# Mutating a nanobody against a Nostocales tetratricopeptide repeat protein

The nanobody covers a mostly helical surface of its target, a tetratricopeptide repeat protein from Nostocales, where aromatic side chains lie among polar and charged ones. Every structure and binding outcome here comes from computation, not experiment.

Target sequence: MRAKTLFQEVIQKAENINWHRVINSAQNWLADIAIEQGERHEAQQLITKGLTVAESSNNKRRLARYQRSFARWEKQWGSIESARHYATKAMNGFNLLGMLRDAEEMKWFLDALG

Starting nanobody: QVQLVETGGGLVQAGGSLRLSCAASGNIFSFLYMGWYRQAPGKQRELVAAIQRFGFIKYADSVQGRFTISRDNAKNAVYLQMNSLTPEDTAVYFCNANNGRIGDISSADSYWGQGTQVTVSS

Backbone model:
Amino acid sequence: MRAKTLFQEVIQKAENINWHRVINSAQNWLADIAIEQGERHEAQQLITKGLTVAESSNNKRRLARYQRSFARWEKQWGSIESARHYATKAMNGFNLLGMLRDAEEMKWFLDALG
Amino acid sequence: QVQLVETGGGLVQAGGSLRLSCAASGNIFSFLYMGWYRQAPGKQRELVAAIQRFGFIKYADSVQGRFTISRDNAKNAVYLQMNSLTPEDTAVYFCNANNGRIGDISSADSYWGQGTQVTVSS
Repeated sequence: MRAKTLFQEVIQKAENINWHRVINSAQNWLADIAIEQGERHEAQQLITKGLTVAESSNNKRRLARYQRSFARWEKQWGSIESARHYATKAMNGFNLLGMLRDAEEMKWFLDALG
Repeated sequence: QVQLVETGGGLVQAGGSLRLSCAASGNIFSFLYMGWYRQAPGKQRELVAAIQRFGFIKYADSVQGRFTISRDNAKNAVYLQMNSLTPEDTAVYFCNANNGRIGDISSADSYWGQGTQVTVSS
């Protein structure tokens, strides 16, 4: 079973019981999978929706995770300057949340951008 | 069908200010970037400022600190406040909206207005 299909099933089951934290996590993973699969437009739509919801709900964890996804999207199809901007925002958000592994990942991402 | 309509151009004396406005008709979630380019007589079209839906902003070095770009996502509109204008700012200013790269004027995901003239007299 493909990882994409599994996350879609997770979202469906979590929606049936309104487990929003699980839904949010699975939706972000779908965006990252779309990036890895080269699906530029699908990834853009998922990231745009995720960022919009994270900002309107003031959900700092979701915001940082989608900012990371957007940095990856910008590196591949957008601009390096924008990728650096959002990777920095994601790294700062992860540090404030105590998500130190995720913050270190963003530091390496930023170093690779130059 | 996407249409971009610019307003706010005109003639102004050096040191003056103008505010450009551009509204896009169509789907309000279709444009990752909106911005302004300009083309002076005999020169290539150049980026002036671009603003991403989620807050990233880029300015040309020549306008940094004098121009301010802003965006209203609900109205699908972009604005350029131009202060401390000089004759070197004289150009046709084009509104742009796109879902591709900042500065990639040849992208099929890019839409352009017809332009508005800005003339700065000394």

Numbering runs sequentially along each chain, not by an antibody scheme. The nanobody's CDR1 loop meets target F70, W73 and E74, its CDR2 reaches from target T48 across to Y86, and its CDR3 touches target R40, Q44 and G78. Each mutant is made from the running best, initially this starting design, and compared with it. Mutated positions always belong to the binder.

## L to F at position 32, Y to R at position 33, F to Y at position 56

What happens when CDR1 gains a positive charge beside a new phenylalanine, and a CDR2 ring gains a hydroxyl?

Prediction: The predicted effect is negative. In the running best, binder L32 rests against target F70 and W73, binder Y33 hydrogen-bonds to target E74, and binder F56 covers target E81, S82, H85 and Y86. The mutant cannot be placed reliably, and no single mutation can be blamed.

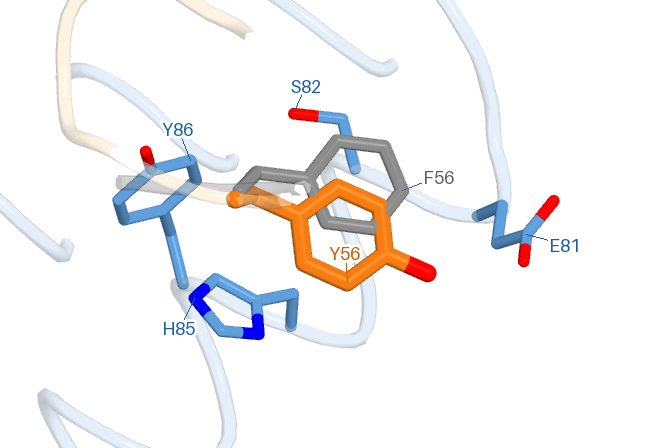
F to Y at position 56, overlaid on the earlier pose near target E81, S82, H85 and Y86, with the old side chain gray, the new orange and target residues blue. Dashes in these pictures mark polar contacts in a single prediction; some don't hold up in repeat predictions, and the text doesn't count them.

## Y to D at position 33

Can a short acid replace this CDR1 tyrosine?

Prediction: The mutation is predicted to diminish binding. It removes the tyrosine that hydrogen-bonds to target E74 and may bring two negative charges together, though the mutant's pose is too uncertain to show this.

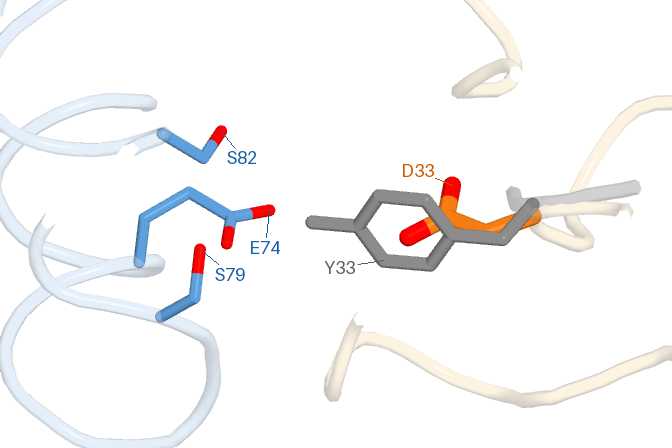
Y to D at position 33, near target E74, S79 and S82.

## L to N at position 32

How does a small amide fare in place of the CDR1 leucine?

Prediction: Its predicted effect is negative. Leucine lies against target F70 and W73, and asparagine offers those rings less hydrocarbon surface. That reason is an inference, since no dependable pose emerges.

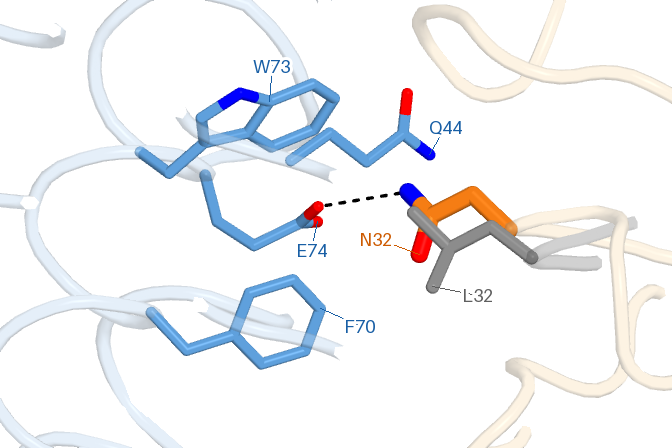
L to N at position 32, near target Q44, F70, W73 and E74.

## Y to R at position 33, F to H at position 56

Do arginine and histidine suit sites facing target glutamates?

Prediction: The pair is predicted to diminish binding. Arginine could in principle pair with target E74, the tyrosine's partner, while histidine offers target H85 and Y86 a smaller, more polar ring. The complex is too uncertain to support either contact.

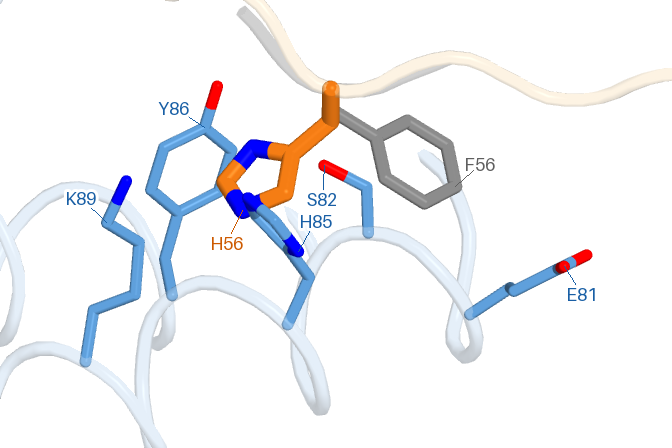
F to H at position 56, overlaid on the earlier pose near target E81, H85 and Y86.

## R to I at position 53, N to T at position 99

What do branched side chains do at these CDR2 and CDR3 sites?

Prediction: Together they have a negative predicted effect. Binder R53 hydrogen-bonds to target T52, which isoleucine's side chain cannot do. Binder N99 has a hydrogen bond to target Q44 and a backbone one with target R40. Where the replacements sit is unresolved.

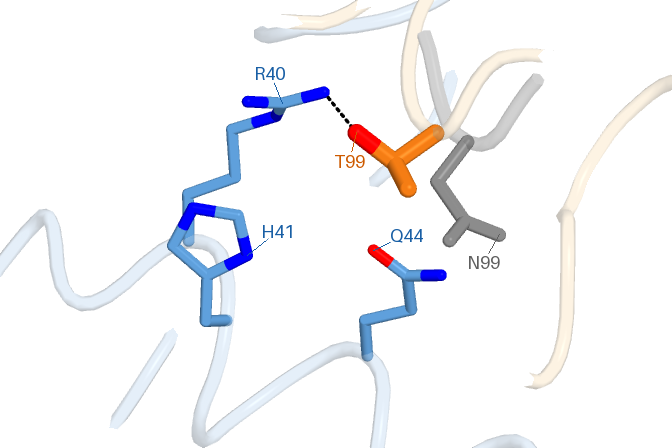
N to T at position 99, near target R40, H41 and Q44.

## L to F at position 32, Y to R at position 33, G to S at position 55

How do these CDR1 mutations fare alongside a serine in CDR2?

Prediction: They are predicted to diminish binding. Binder G55 only grazes target Y86, and the mutant has no trustworthy placement. The CDR1 pair, shared with the first mutant, may disturb contacts with target F70, W73 and E74, but it is never tested alone.

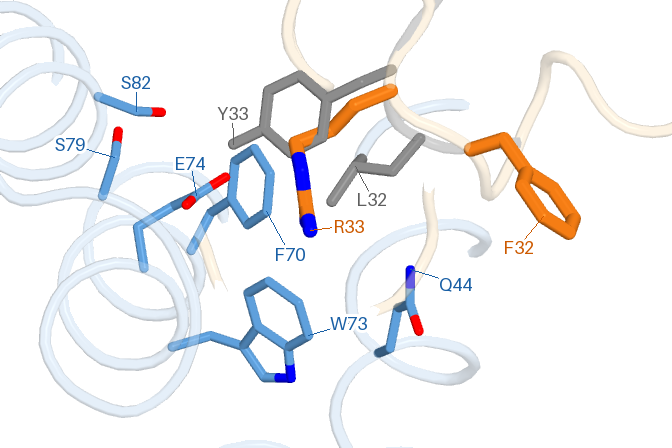
L to F at position 32 and Y to R at position 33, overlaid on the earlier pose near target F70, W73 and E74.

## F to L at position 56

Is a nonpolar side chain without a ring enough here?

Prediction: The predicted effect of leucine is negative. Binder F56 spreads over target E81, S82, H85 and Y86. The new contacts are uncertain, but this lone mutation suggests that phenylalanine's shape matters beyond its hydrophobicity.

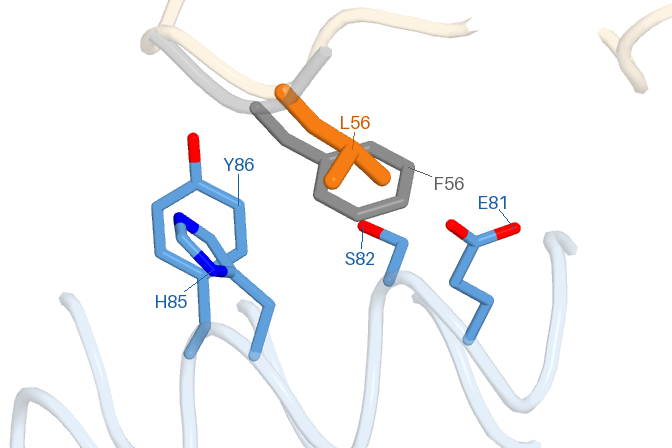
F to L at position 56, near target E81, S82, H85 and Y86.

## R to H at position 53

Can histidine stand in for the CDR2 arginine?

Prediction: Histidine is predicted to diminish binding. Shorter and usually neutral, it may fail to reach target T52, arginine's hydrogen-bond partner. Without a reliable pose, this remains a guess.

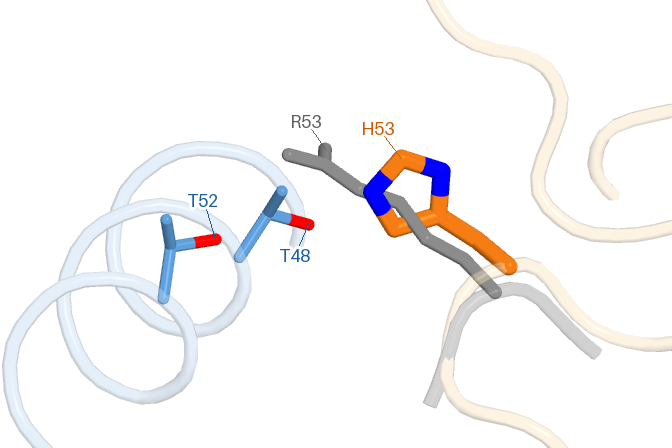
R to H at position 53, near target T48 and T52.

## F to Y at position 54, F to S at position 56

What if both CDR2 phenylalanines give way to hydroxyl-bearing residues?

Prediction: The predicted effect is negative. Binder F54 nestles among target T48, L51, F70 and Y86. An added hydroxyl may fit poorly there, or serine may leave target H85 and Y86 uncovered. The poorly defined complex cannot separate these possibilities.

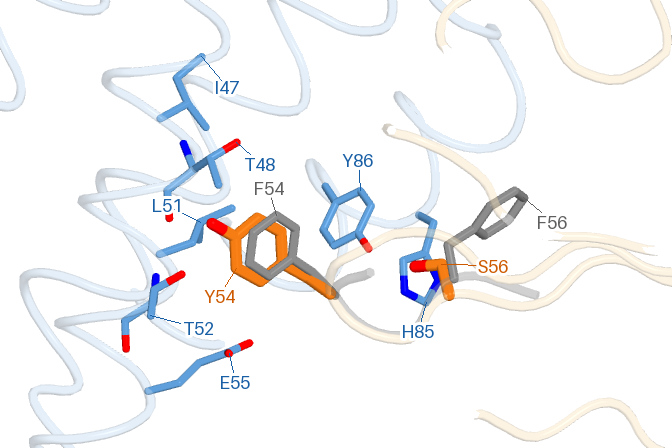
F to Y at position 54 and F to S at position 56, overlaid on the earlier pose near target T48, L51, H85 and Y86.

## Q to D at position 52

What follows when a CDR2 amide becomes a shorter acid?

Prediction: This mutation is predicted to boost binding greatly. Glutamine lies against target F70 and Y86 and hydrogen-bonds to target E74, S82 and Y86. Aspartate keeps only the bond to Y86 and sits near the like charge of E74. Binder F54 also loses its backbone hydrogen bond with target Y86, and binder N99 its bond to target Q44. These contacts do not explain the gain. The mutant becomes the running best, carrying D52 forward.

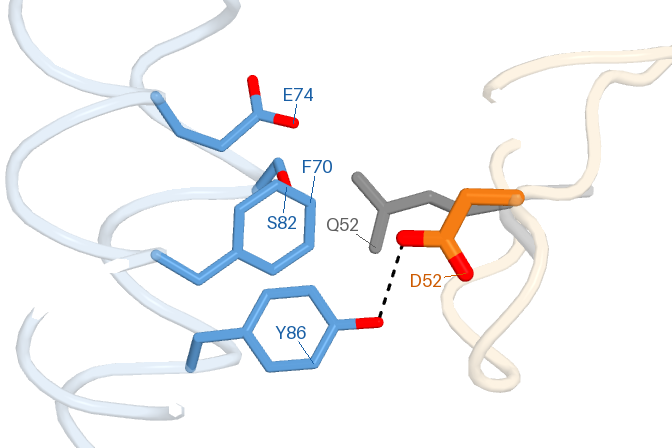
Q to D at position 52, near target F70, E74, S82 and Y86.

## Y to N at position 33, D to Y at position 52

What comes of removing a tyrosine from CDR1 and adding one to CDR2?

Prediction: The predicted effect is strongly negative. The mutations replace the side chains that hydrogen-bond to target E74 and Y86, respectively, and no credible pose remains. A bulky ring may crowd position 52, though the asparagine could also be responsible.

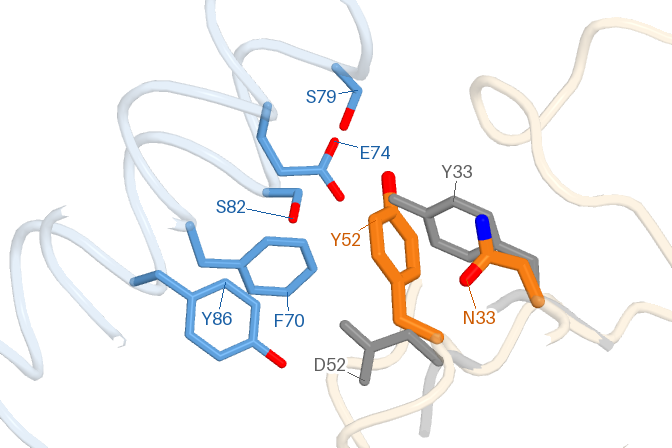
Y to N at position 33 and D to Y at position 52, overlaid on the earlier pose near target F70, E74 and Y86.

## F to W at position 54, R to P at position 101

How does a larger CDR2 ring combine with a proline in CDR3?

Prediction: The combination is predicted to boost binding. Tryptophan keeps contact with target T48 and L51 and trades target Y86 for F70. Where arginine merely brushes target W77 and G78, proline settles against target R40, W73 and W77. Binder R53 gains contact with target T48 and a hydrogen bond to T52, while binder N99 loses its backbone bond with target R40. Closer nonpolar contact may help, but neither mutation can be credited alone. Both enter the running best.

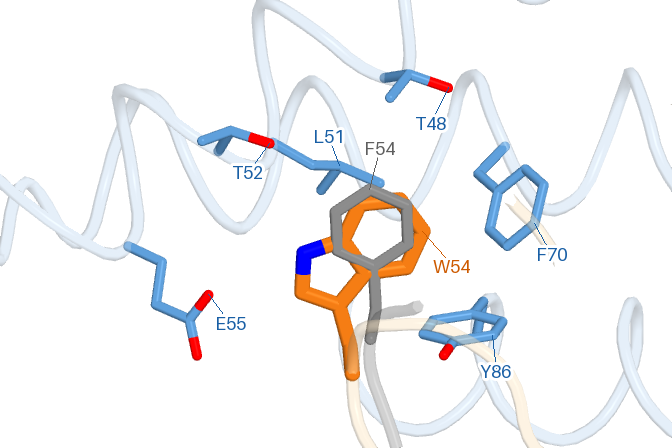
F to W at position 54, near target T48, L51, F70 and Y86.

## S to R at position 30, F to M at position 56

What do long, flexible side chains do at these CDR1 and CDR2 sites?

Prediction: They are predicted to diminish binding sharply. Binder S30 has no lasting target contact, whereas binder F56 covers target E81, S82, H85 and Y86. Losing the ring is the likelier cause, given the leucine result, but the pose is unresolved and arginine may contribute.

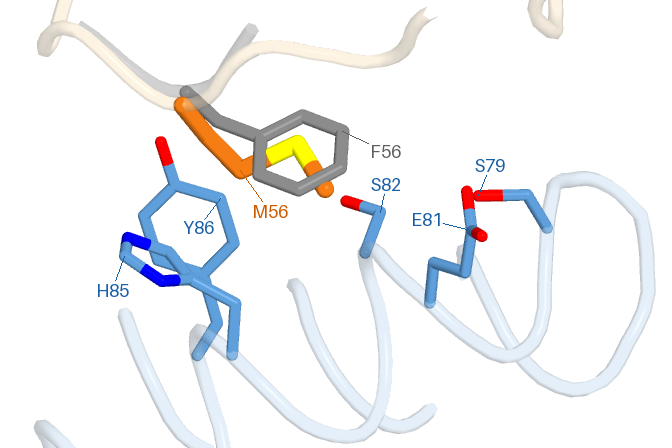
F to M at position 56, near target E81, S82, H85 and Y86.

## F to Y at position 56

What if the ring stays and only a hydroxyl is added?

Prediction: The predicted effect is negative. Tyrosine touches the same target residues, E81, S82, H85 and Y86, while binder R53 loses its contact with target T48. The site seems to prefer an unsubstituted ring, although the local contacts do not show why.

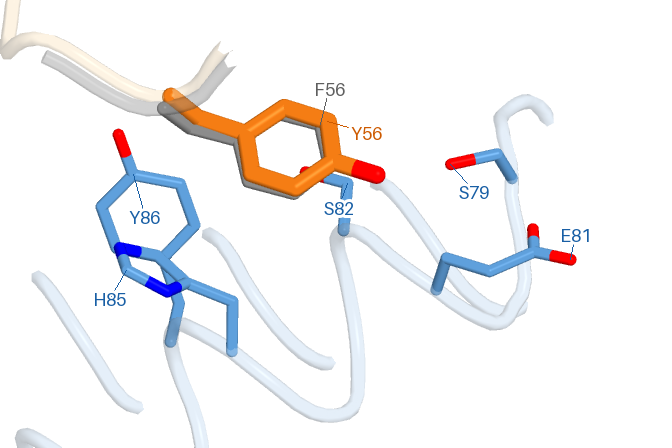
F to Y at position 56, near target S79, E81, S82, H85 and Y86.

## L to V at position 32, R to K at position 53, D to H at position 109

How do two conservative swaps combine with replacing a CDR3 acid?

Prediction: Their predicted effect is strongly negative. Valine has less reach than leucine toward target F70 and W73, and lysine may not reproduce arginine's contacts with target T48 and T52. Histidine removes the charge behind a salt bridge to target R40. The mutant's placement is uncertain, and any of these could matter.

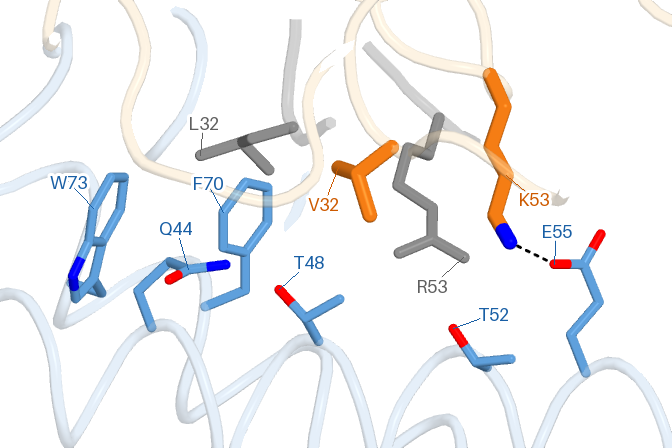
L to V at position 32 and R to K at position 53, near target T48, T52, F70 and W73.

## L to R at position 32, W to F at position 54, G to T at position 55

What happens when CDR1 gains a charge, phenylalanine returns to CDR2 and the adjacent glycine becomes threonine?

Prediction: The predicted effect is positive. The pose shifts, and binder R32 lies against target W73 and forms a salt bridge with E74, despite the nearby like charge of target R40. Binder F54 keeps target T48 and L51, exchanging F70 for E55 and Y86.

Glycine has no steady contact, but binder T55 hydrogen-bonds to target H85, makes backbone hydrogen bonds with H85 and Y86, and touches K89. Binder F56 regains its backbone bond with target Y86. In exchange, binder Y33 loses its bond to target E74, and binder R53 loses target T48 and T52. The new polar contacts plausibly outweigh these losses, though no mutation is isolated. All three pass into the running best.

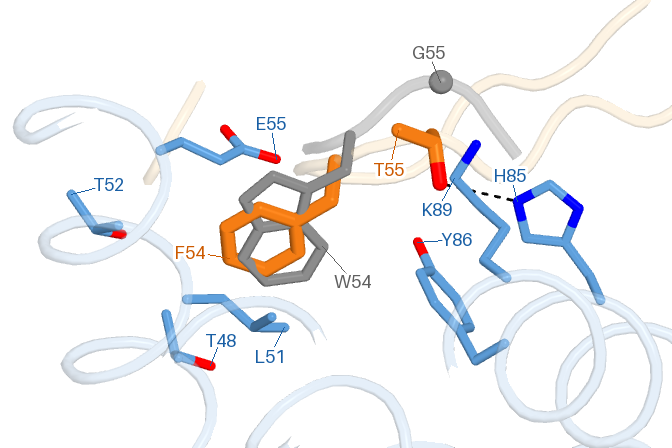
W to F at position 54 and G to T at position 55, near target T48, L51, E55, H85, Y86 and K89.

## F to W at position 29, F to A at position 54

What results from enlarging a CDR1 ring while removing one from CDR2?

Prediction: This mutant is predicted to diminish binding greatly. Binder F29 leans on target T48, and binder F54 on target T48, L51, E55 and Y86. Alanine is probably too small to cover that patch, but no reliable pose emerges and tryptophan's share is unknown.

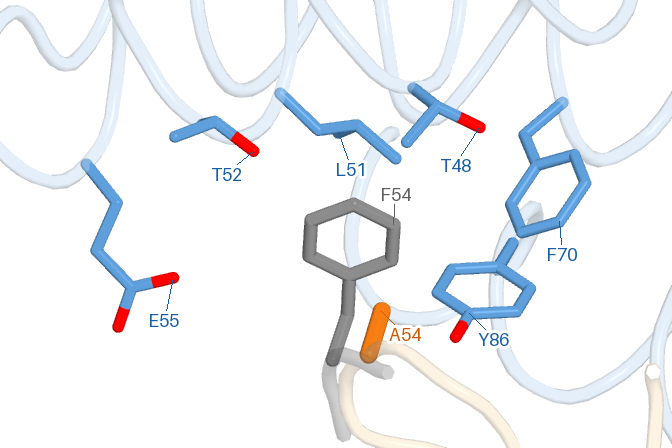
F to A at position 54, near target T48, L51, E55 and Y86.

## F to V at position 54, F to N at position 56

Can smaller side chains serve at both CDR2 ring positions?

Prediction: The predicted effect is strongly negative. Both phenylalanines touch target Y86, one extending to target L51 and the other to H85. Valine and asparagine probably cover much less of this surface, though their contacts cannot be established.

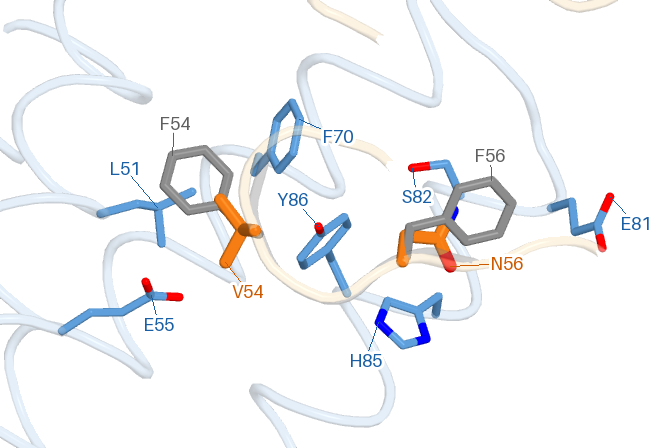
F to V at position 54 and F to N at position 56, overlaid on the earlier pose near target L51, H85 and Y86.

## The resulting design and what this target wants

The overall best carries L to R at position 32, Q to D at position 52, G to T at position 55 and R to P at position 101. Its interface is modelled with confidence, and its predicted binding is far better than the starting design's.

Final nanobody: QVQLVETGGGLVQAGGSLRLSCAASGNIFSFRYMGWYRQAPGKQRELVAAIDRFTFIKYADSVQGRFTISRDNAKNAVYLQMNSLTPEDTAVYFCNANNGPIGDISSADSYWGQGTQVTVSS

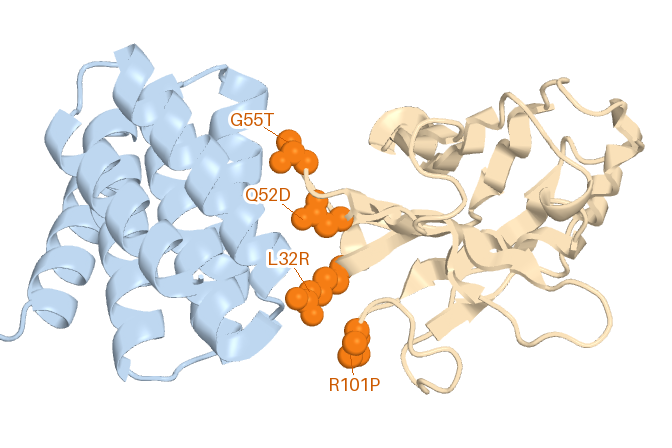
The final complex, with the target pale blue, the binder pale orange and side chains that differ from the start as orange spheres.

The predictions favor an interface carried by CDR2 around target Y86. Binder position 52 prefers aspartate to glutamine, the only gain traced to a single mutation. Position 54 does best with a large nonpolar ring, F or W, against target T48 and L51, and position 56 with phenylalanine along target E81, S82, H85 and Y86.

Binder R32, paired with target E74, and binder T55, bonded to target H85, are favored as part of a combination. Binder P101 also arrives in a favorable combination, though it is not among the final interface contacts. Binder F29 against target T48 and a salt bridge from binder K58 to target E81 complete the interface.

The predictions disfavor replacing binder F56, even with tyrosine or leucine, and every tested combination that puts a small side chain at position 54. They also argue against asparagine at position 32, aspartate at position 33 and histidine at position 53.